Interviewer: The target is an Hpt domain protein from Lysobacter.

Target sequence: MKTPGFEPLSRLLRGDAARVRRVLEVFARCTGEDLQQLDRAWASRDWATIGALTHKMKSGCLQIGETSAAEGLASIEREVSAGSADDTLGRIFATTRDELDGVMMRVIAYLAYPDEAGEA

Starting minibinder: MLSFEDVFELAFTADIDYDELARLPPEDVPDRIRGGLRRAYREEARRRGLPDDASDEEAQELIDDAVRLRLAAIRRYRRARR

This is the structural model for those sequences.
């Protein structure tokens, strides 16, 4: 029995729980790497890299149905593109970064729940 | 040929311009997404020295799954822009 969550993704994959797990494993690997790079880019105020990473991660979040996180990433992308490096961007980044941690924890929790058919 | 994991890595990492796609007529979006994913598939397969036939039946099936995810992403993107 799989953990509740990611129902929209499951519907897109026609209820194939093994495919859902495989997609989320790819997402977690890709997004985990991106988050490490994002944290470094933020620390160094590398706006070009922040813009590229938030654009990329927005796509992944949208594809798995994490629309709230995607909205935060889009806001960062817009502020960086507009050249707005003020306190508002700092607050949006902090909020979105915490939300992305939530996304990763939900994915990891989903993957930790055993699926008898997909364990092998 | 590229694996399931390879195709979905491309879906999450290959360049996509959601603003450009949002400006297209909705009926043109599926073919644009499919074309982009097929191009990414061929480029990556060629880089690895693998057969790059994105029209192969098995490759098409994997790409179709990725297209469904990207179509859902565009719909969500458009709703989020209000």
């Amino acid at each position: 029995m799989k953990t509740p969550g990611f129902e929209p993704l499951s519907r897109l994959l026609r209820g194939d729980a093994a495919r859902v797990r495989r997609v989320l494993e790819v997402f977690a690997r890709c997004t985990g790497e991106d988050l490490q790079q994002l944290d470094r880019a933020w620390a160094s105020r590398d706006w070009a890299t922040i813009g590229a990473l938030t654009h990329k991660m927005k796509s992944g979040c949208l594809q798995i149905g994490e629309t709230s996180a995607a909205e935060g990433l889009a806001s960062i992308e817009r502020e960086v593109s507009a050249g707005s490096a003020d306190d508002t961007l700092g607050r949006i980044f902090a909020t979105t970064r915490d939300e992305l941690d939530g996304v990763m924890m939900r994915v990891i929790a989903y993957l930790a729940y055993p699926d008898e058919a997909g364990e092998a | 040929m590229l694996s399931f994991e390879d195709v979905f890595e491309l879906a999450f990492t290959a360049d996509i311009d959601y603003d450009e796609l949002a400006r297209l007529p909705p009926e043109d979006v599926p073919d644009r997404i499919r074309g982009g994913l097929r191009r990414a598939y061929r480029e990556e397969a060629r880089r690895r020295g693998l057969p790059d036939d994105a029209s192969d039946e098995e490759a098409q099936e994997l790409i179709d799954d990725a297209v469904r995810l990207r179509l859902a992403a565009i719909r969500r993107y458009r709703r989020a822009r209000r």

Designer: Every structure and binding outcome here is computed, not measured in an experiment.

Interviewer: How would you characterise binding with Tyr18→Asp?

Designer: Greatly impaired, by prediction. Tyr18, on the binder's second helix, hydrogen-bonds to the target's Ser59 and rests against both it and Leu62. Aspartate only grazes Ser59, and is probably too short and polar to replace the ring. The starting sequence remains the working design.

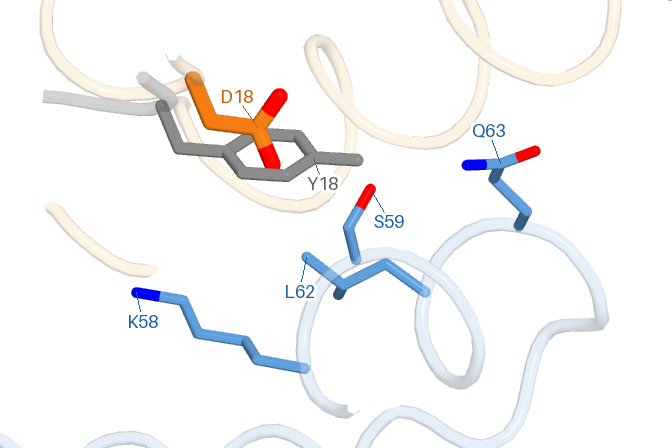
Tyr18→Asp near target Ser59 and Leu62, with the old side chain gray, the new one orange and target residues blue. Throughout, dashed lines are the polar contacts of just the one model drawn; a bond that most other predictions lack is treated as absent in the text.

Interviewer: Is the effect of Arg70→Tyr positive, negative or null?

Designer: Negative in the prediction, so arginine stays. Both side chains reach from the fourth helix to the target's Gln63. The binder's Arg76 loses touch with target Thr67, but the contacts offer no clear explanation.

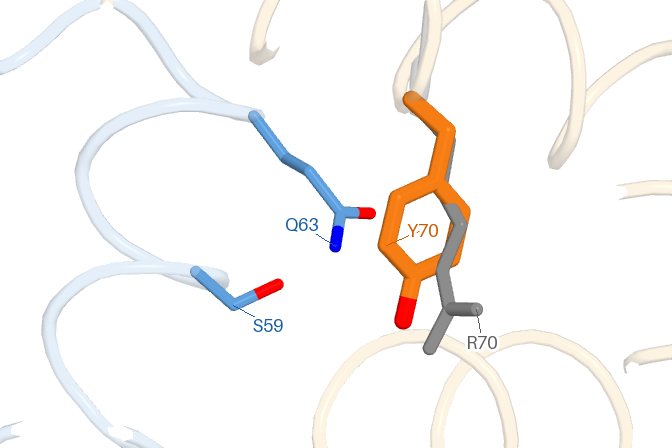
Arg70→Tyr beside target Ser59 and Gln63.

Interviewer: If the working design acquires Tyr18→Asn + Ala73→Met, which way does binding move?

Designer: Far downward, the prediction says, and neither is kept. No reliable bound arrangement emerges, so there are no new contacts to read. Asparagine removes the ring from the target's Ser59 and Leu62, while methionine adds bulk where alanine meets Leu62 and Gln63. Either could be responsible.

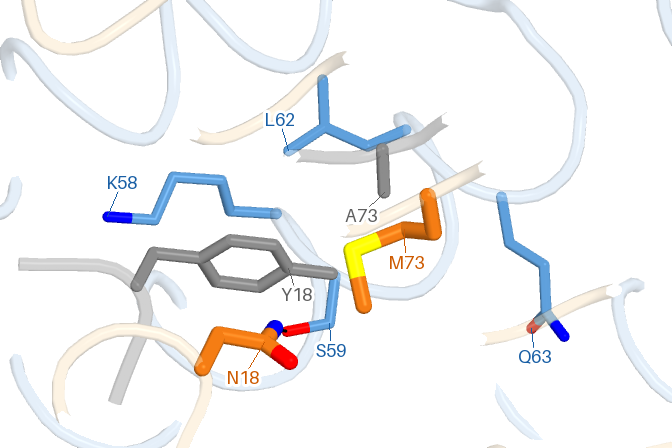
Tyr18→Asn + Ala73→Met with target Ser59, Leu62 and Gln63.

Interviewer: What is the outcome of Glu9→Leu + Ile16→Val?

Designer: Weaker predicted binding, and the pair is dropped. On the first helix, position 9 trades contact with the target's Cys30 for Val26. In the following loop, valine keeps isoleucine's backbone hydrogen bond to target His55. That makes position 9 the likelier cause, though this mutant cannot separate them.

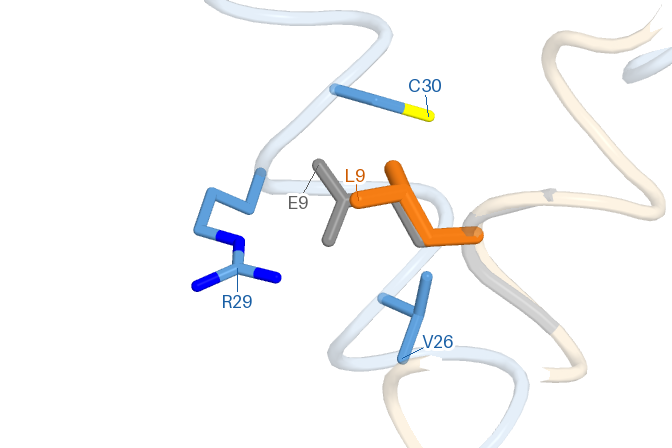
Glu9→Leu near target Val26, Arg29 and Cys30.

Interviewer: Is Ala80→Met a gain, a loss or neither?

Designer: A predicted gain, and it enters the working design. Near the end of the fourth helix, alanine touches only the target's Glu71. Methionine reaches Ala70 as well, so its long, flexible, nonpolar side chain probably covers surface that alanine leaves open.

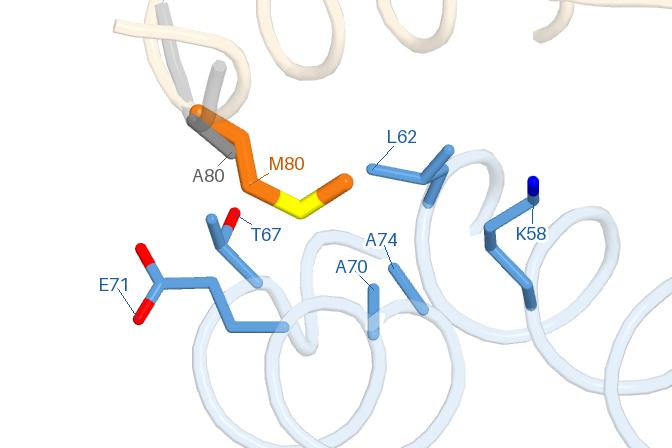
Ala80→Met beside target Ala70 and Glu71.

Interviewer: Suppose we add Leu69→Ile. Where does affinity go?

Designer: Sharply down in the model, so leucine stays. Both residues, on the fourth helix, contact the target's Leu9, Leu12, Leu13 and Gln63, so the contacts don't explain it. Isoleucine branches closer to the backbone, which may suit the helix or this snug site less well.

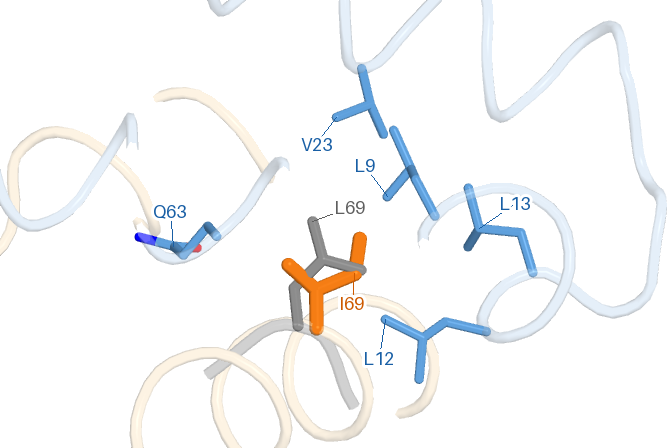
Leu69→Ile among target Leu9, Leu12, Leu13 and Gln63.

Interviewer: How does binding fare with Arg76→Asn?

Designer: It is predicted to weaken, and arginine is retained. Asparagine still hydrogen-bonds to the backbone of the target's Leu62, but no longer lies against Leu62 and Gly65. The binder's Ile16 also loses its bond to target His55. Arginine's long stem seems to matter alongside its polar tip.

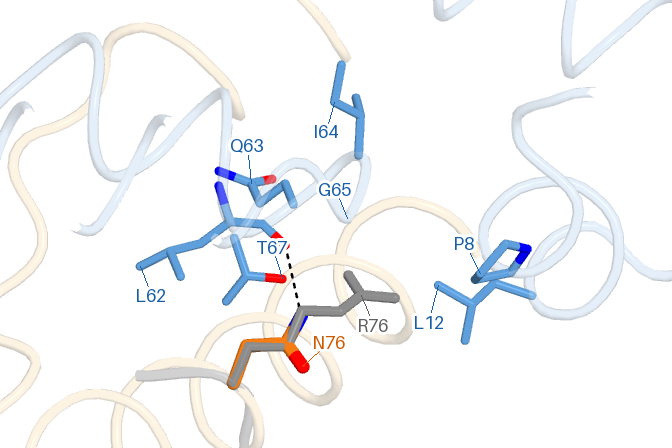
Arg76→Asn near target Leu62 and Gly65.

Interviewer: Does Arg68→Glu + Arg76→Ala help, hurt or do nothing?

Designer: It hurts predicted affinity, and both arginines stay. Glutamate removes a positive charge near the target's Arg14, but scarcely reaches Leu12, which arginine leans on. Alanine gives up the hydrogen bond to target Leu62 and most of the packing there. Any electrostatic relief is apparently outweighed.

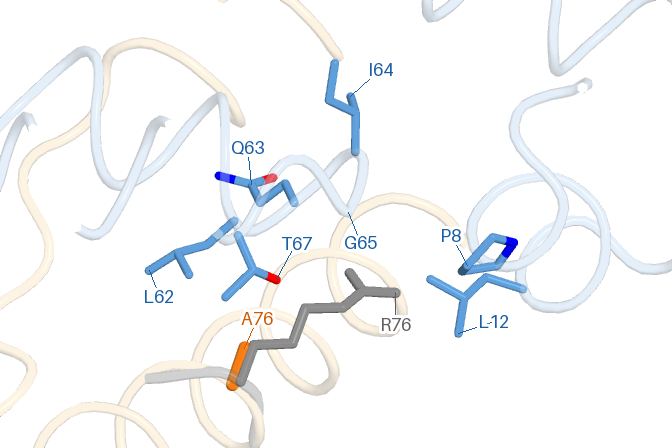
Arg76→Ala near target Leu62, Gly65 and Thr67.

Interviewer: With Phe4→Val + Tyr77→Asn, which direction does binding take?

Designer: It stays roughly flat in the prediction, and the working design is unchanged. Phe4, early in the first helix, touches the target's Arg19, Arg22 and Val23. Valine keeps only Arg22, but the binder's Phe8 picks up Arg19, perhaps compensating. Asparagine still meets target Leu62, as Tyr77 does. Neither ring looks essential.

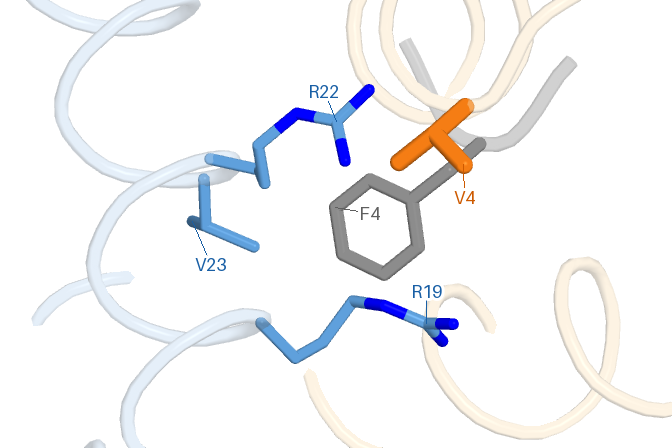
Phe4→Val with target Arg19, Arg22 and Val23.

Interviewer: How would you describe binding with Phe12→Tyr + Arg68→Lys?

Designer: Much weaker, as modelled, so both are discarded. The binder's Phe12 sits in a largely nonpolar pocket formed by target Val23, Val26, Phe27, Gly60, Gln63 and Ile64. Tyrosine shifts away from the valines, Gln63 and Ile64, and hydrogen-bonds to Thr31 and Asp34. Lysine keeps arginine's contact with target Leu12. I suspect the hydroxyl draws the ring out of place, though neither change is isolated.

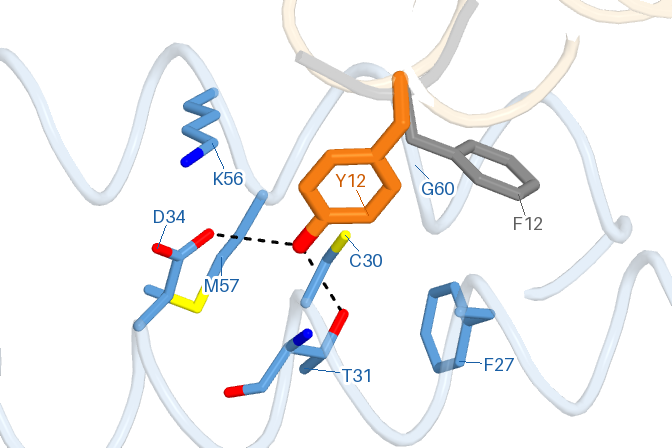
Phe12→Tyr with target Phe27, Thr31, Asp34 and Gly60.

Interviewer: Is Glu5→Gly favorable, unfavorable or neutral?

Designer: Unfavorable for computed binding, so glutamate stays. It forms a salt bridge with the target's Arg22 and touches Val26, whereas glycine hardly meets either. The binder's Phe12 also slips from target Val23, Val26 and Gln63. Losing the charge pair probably costs something, and glycine may loosen the first helix.

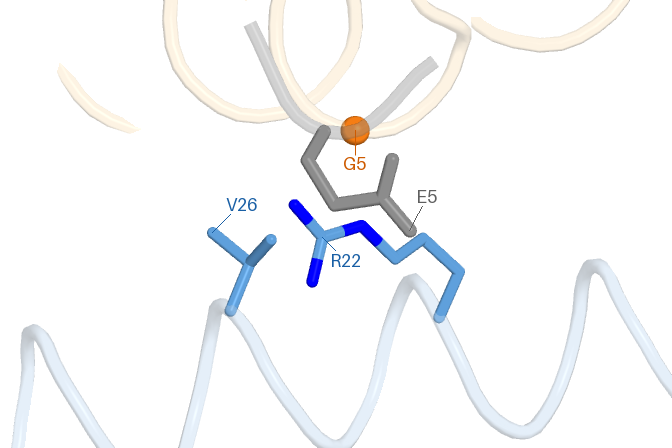
Glu5→Gly facing target Arg22 and Val26.

Interviewer: If the working design takes on Phe8→Ile + Tyr77→Val, where does binding go?

Designer: Essentially nowhere, by prediction, and the pair is left out. Isoleucine preserves the first helix's contact with the target's Val23 and Val26, and valine still touches target Leu62. Smaller nonpolar side chains seem adequate at both sites.

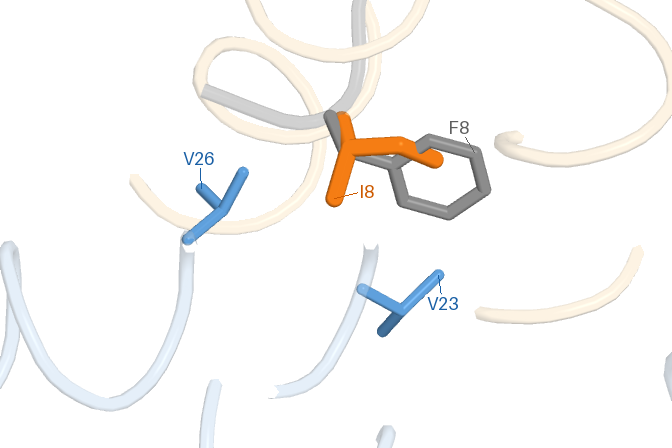
Phe8→Ile against target Val23 and Val26.

Interviewer: What happens to binding with Phe4→Leu + Ile16→Val?

Designer: It is predicted to improve, and both join the working design. Leucine keeps the target's Arg19 and Arg22 but releases Val23, while valine preserves the backbone bond to His55. The binder's Glu5 and Phe8 now lie against target Arg22, and its Asp65 against Arg19, although its Leu69 leaves target Leu9, Leu12 and Leu13. The helices may settle better around the arginines, but neither change can take the credit alone.

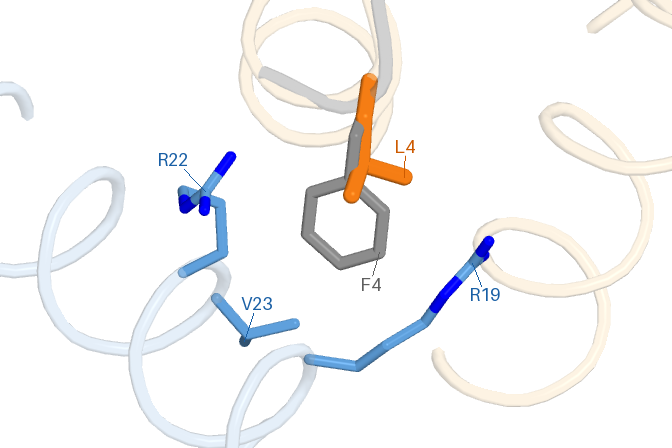
Phe4→Leu beside target Arg19, Arg22 and Val23.

Interviewer: Is the effect of Asp65→Glu + Arg76→Gly positive, negative or null?

Designer: Negative, as computed, so neither is adopted. On the fourth helix, glutamate retains aspartate's salt bridge with the target's Arg19 but loses the packing against it and Leu13. Glycine forfeits hydrogen bonds to the backbone of target Leu62 and Gln63. This fits the other losses on shortening Arg76, though glutamate may contribute.

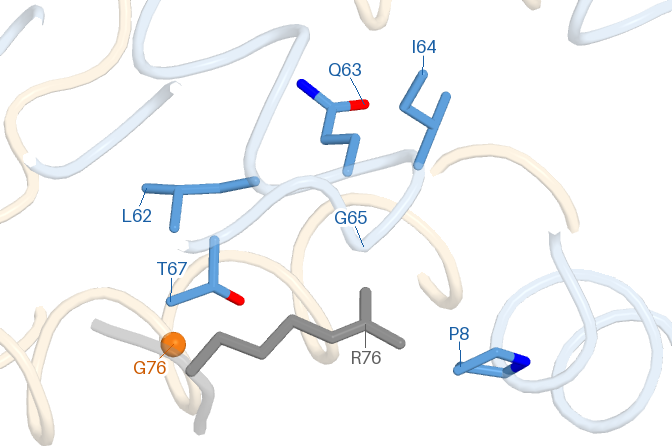
Arg76→Gly near target Leu62, Gln63 and Gly65.

Interviewer: Which way would Ala73→Thr move affinity?

Designer: Steeply downward in the prediction, and alanine stays. Threonine touches the same target residues, Leu62 and Gln63, but the binder's Ala11 loses its backbone hydrogen bond to Gln63, and the first helix sheds packing on target Arg19 and Arg22. The space probably fits only a very small side chain, consistent with the earlier mutant containing methionine here.

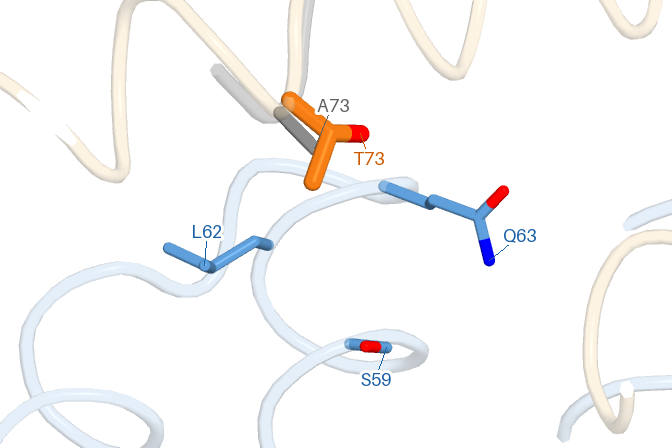
Ala73→Thr against target Leu62 and Gln63.

Interviewer: How would you characterise binding with Asp65→Pro?

Designer: About the same, by prediction, so aspartate remains. Proline loses the salt bridge to the target's Arg19 and only brushes it and Leu13. Meanwhile the binder's Arg68 gains a hydrogen bond to the backbone of target Leu12 and contact with Arg14, which may offset the loss.

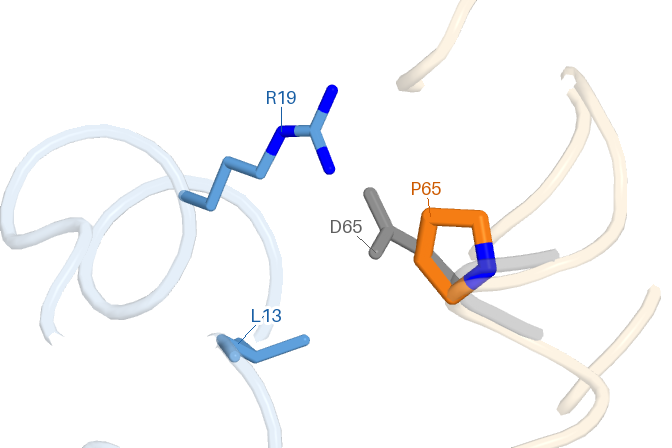
Asp65→Pro near target Leu13 and Arg19.

Interviewer: Is Glu5→Asp + Glu9→Arg a gain, a loss or neither?

Designer: Neither, in the model, and the glutamates stay. Aspartate maintains the salt bridge with the target's Arg22 and the contact with Val26. Arginine gives up the bridge that Glu9 now makes with target Arg29, but still touches Cys30. That second charge pair appears dispensable.

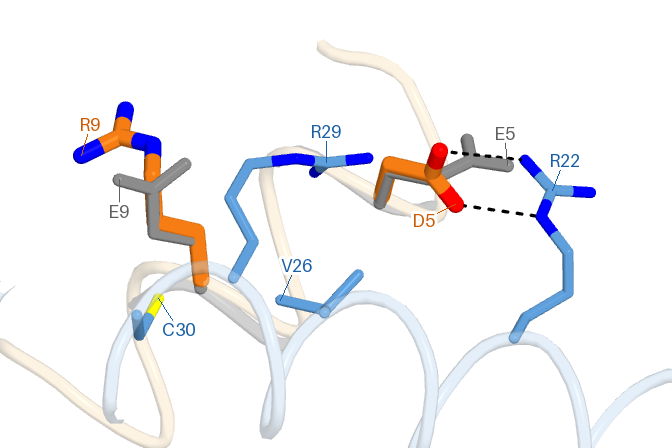
Glu5→Asp + Glu9→Arg with target Arg22, Val26, Arg29 and Cys30.

Interviewer: And if the working design acquires Phe12→His + Arg70→Leu?

Designer: Predicted binding holds about level, and the pair is not kept. Histidine retains the target's Val26 and Phe27 and adds Cys30, but loses Val23, Gly60, Gln63 and Ile64. Leucine rests on Gln63, which Arg70 by now only skims. It may compensate, or the pocket may accept a compact polar ring; the contacts don't settle which.

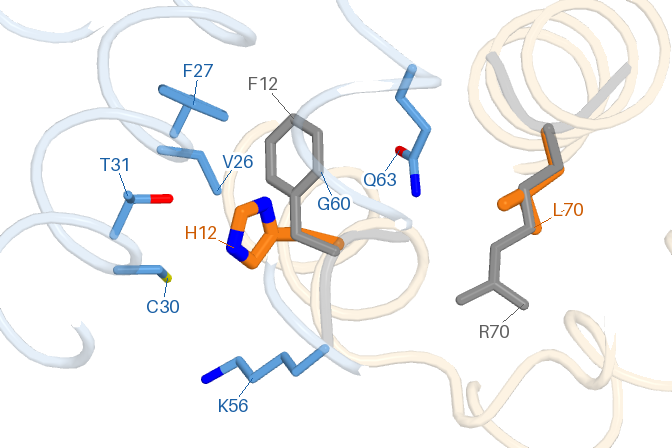
Phe12→His + Arg70→Leu with target Val26, Phe27, Cys30 and Gln63.

Interviewer: Which design comes out best overall?

Designer: The one carrying Phe4→Leu + Ile16→Val + Ala80→Met. It is predicted to bind far better than the start, with a confidently modelled interface.

Final sequence: MLSLEDVFELAFTADVDYDELARLPPEDVPDRIRGGLRRAYREEARRRGLPDDASDEEAQELIDDAVRLRLAAIRRYRRMRR

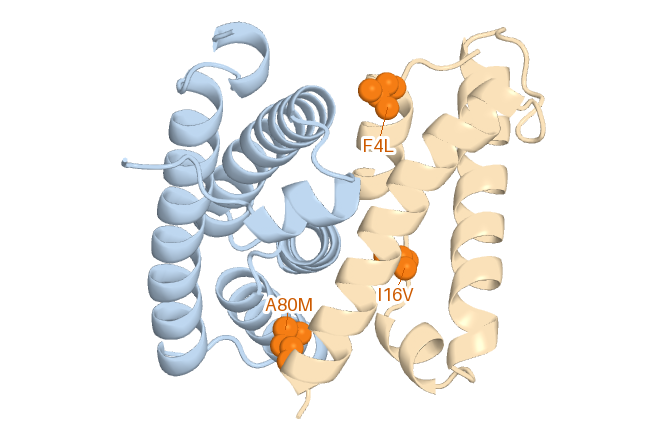
The final complex, with the target pale blue, the binder pale orange and side chains that differ from the start as orange spheres.

Interviewer: What does this target want from a binder?

Designer: The predictions favor close packing around the target's Leu62 and Gln63. On the binder, that means tyrosine at 18 to cover Leu62 and bond to Ser59, leucine at 69, a tiny alanine at 73, and a long arginine at 76 reaching the target's backbone. Methionine at 80 extends the interface to target Ala70 and Glu71.

On the first helix, they favor an acid at 5 for the target's Arg22, a nonpolar residue at 8 against Val23 and Val26, and phenylalanine at 12 in the pocket by Phe27. Leucine at 4 is favored together with valine at 16, whose backbone bonds to target His55. Binder positions 65 and 77 look more forgiving.

They argue against short polar residues at 18, isoleucine at 69, added bulk at 73, shortening 76, glycine at 5, and tyrosine at 70 or, less certainly, at 12.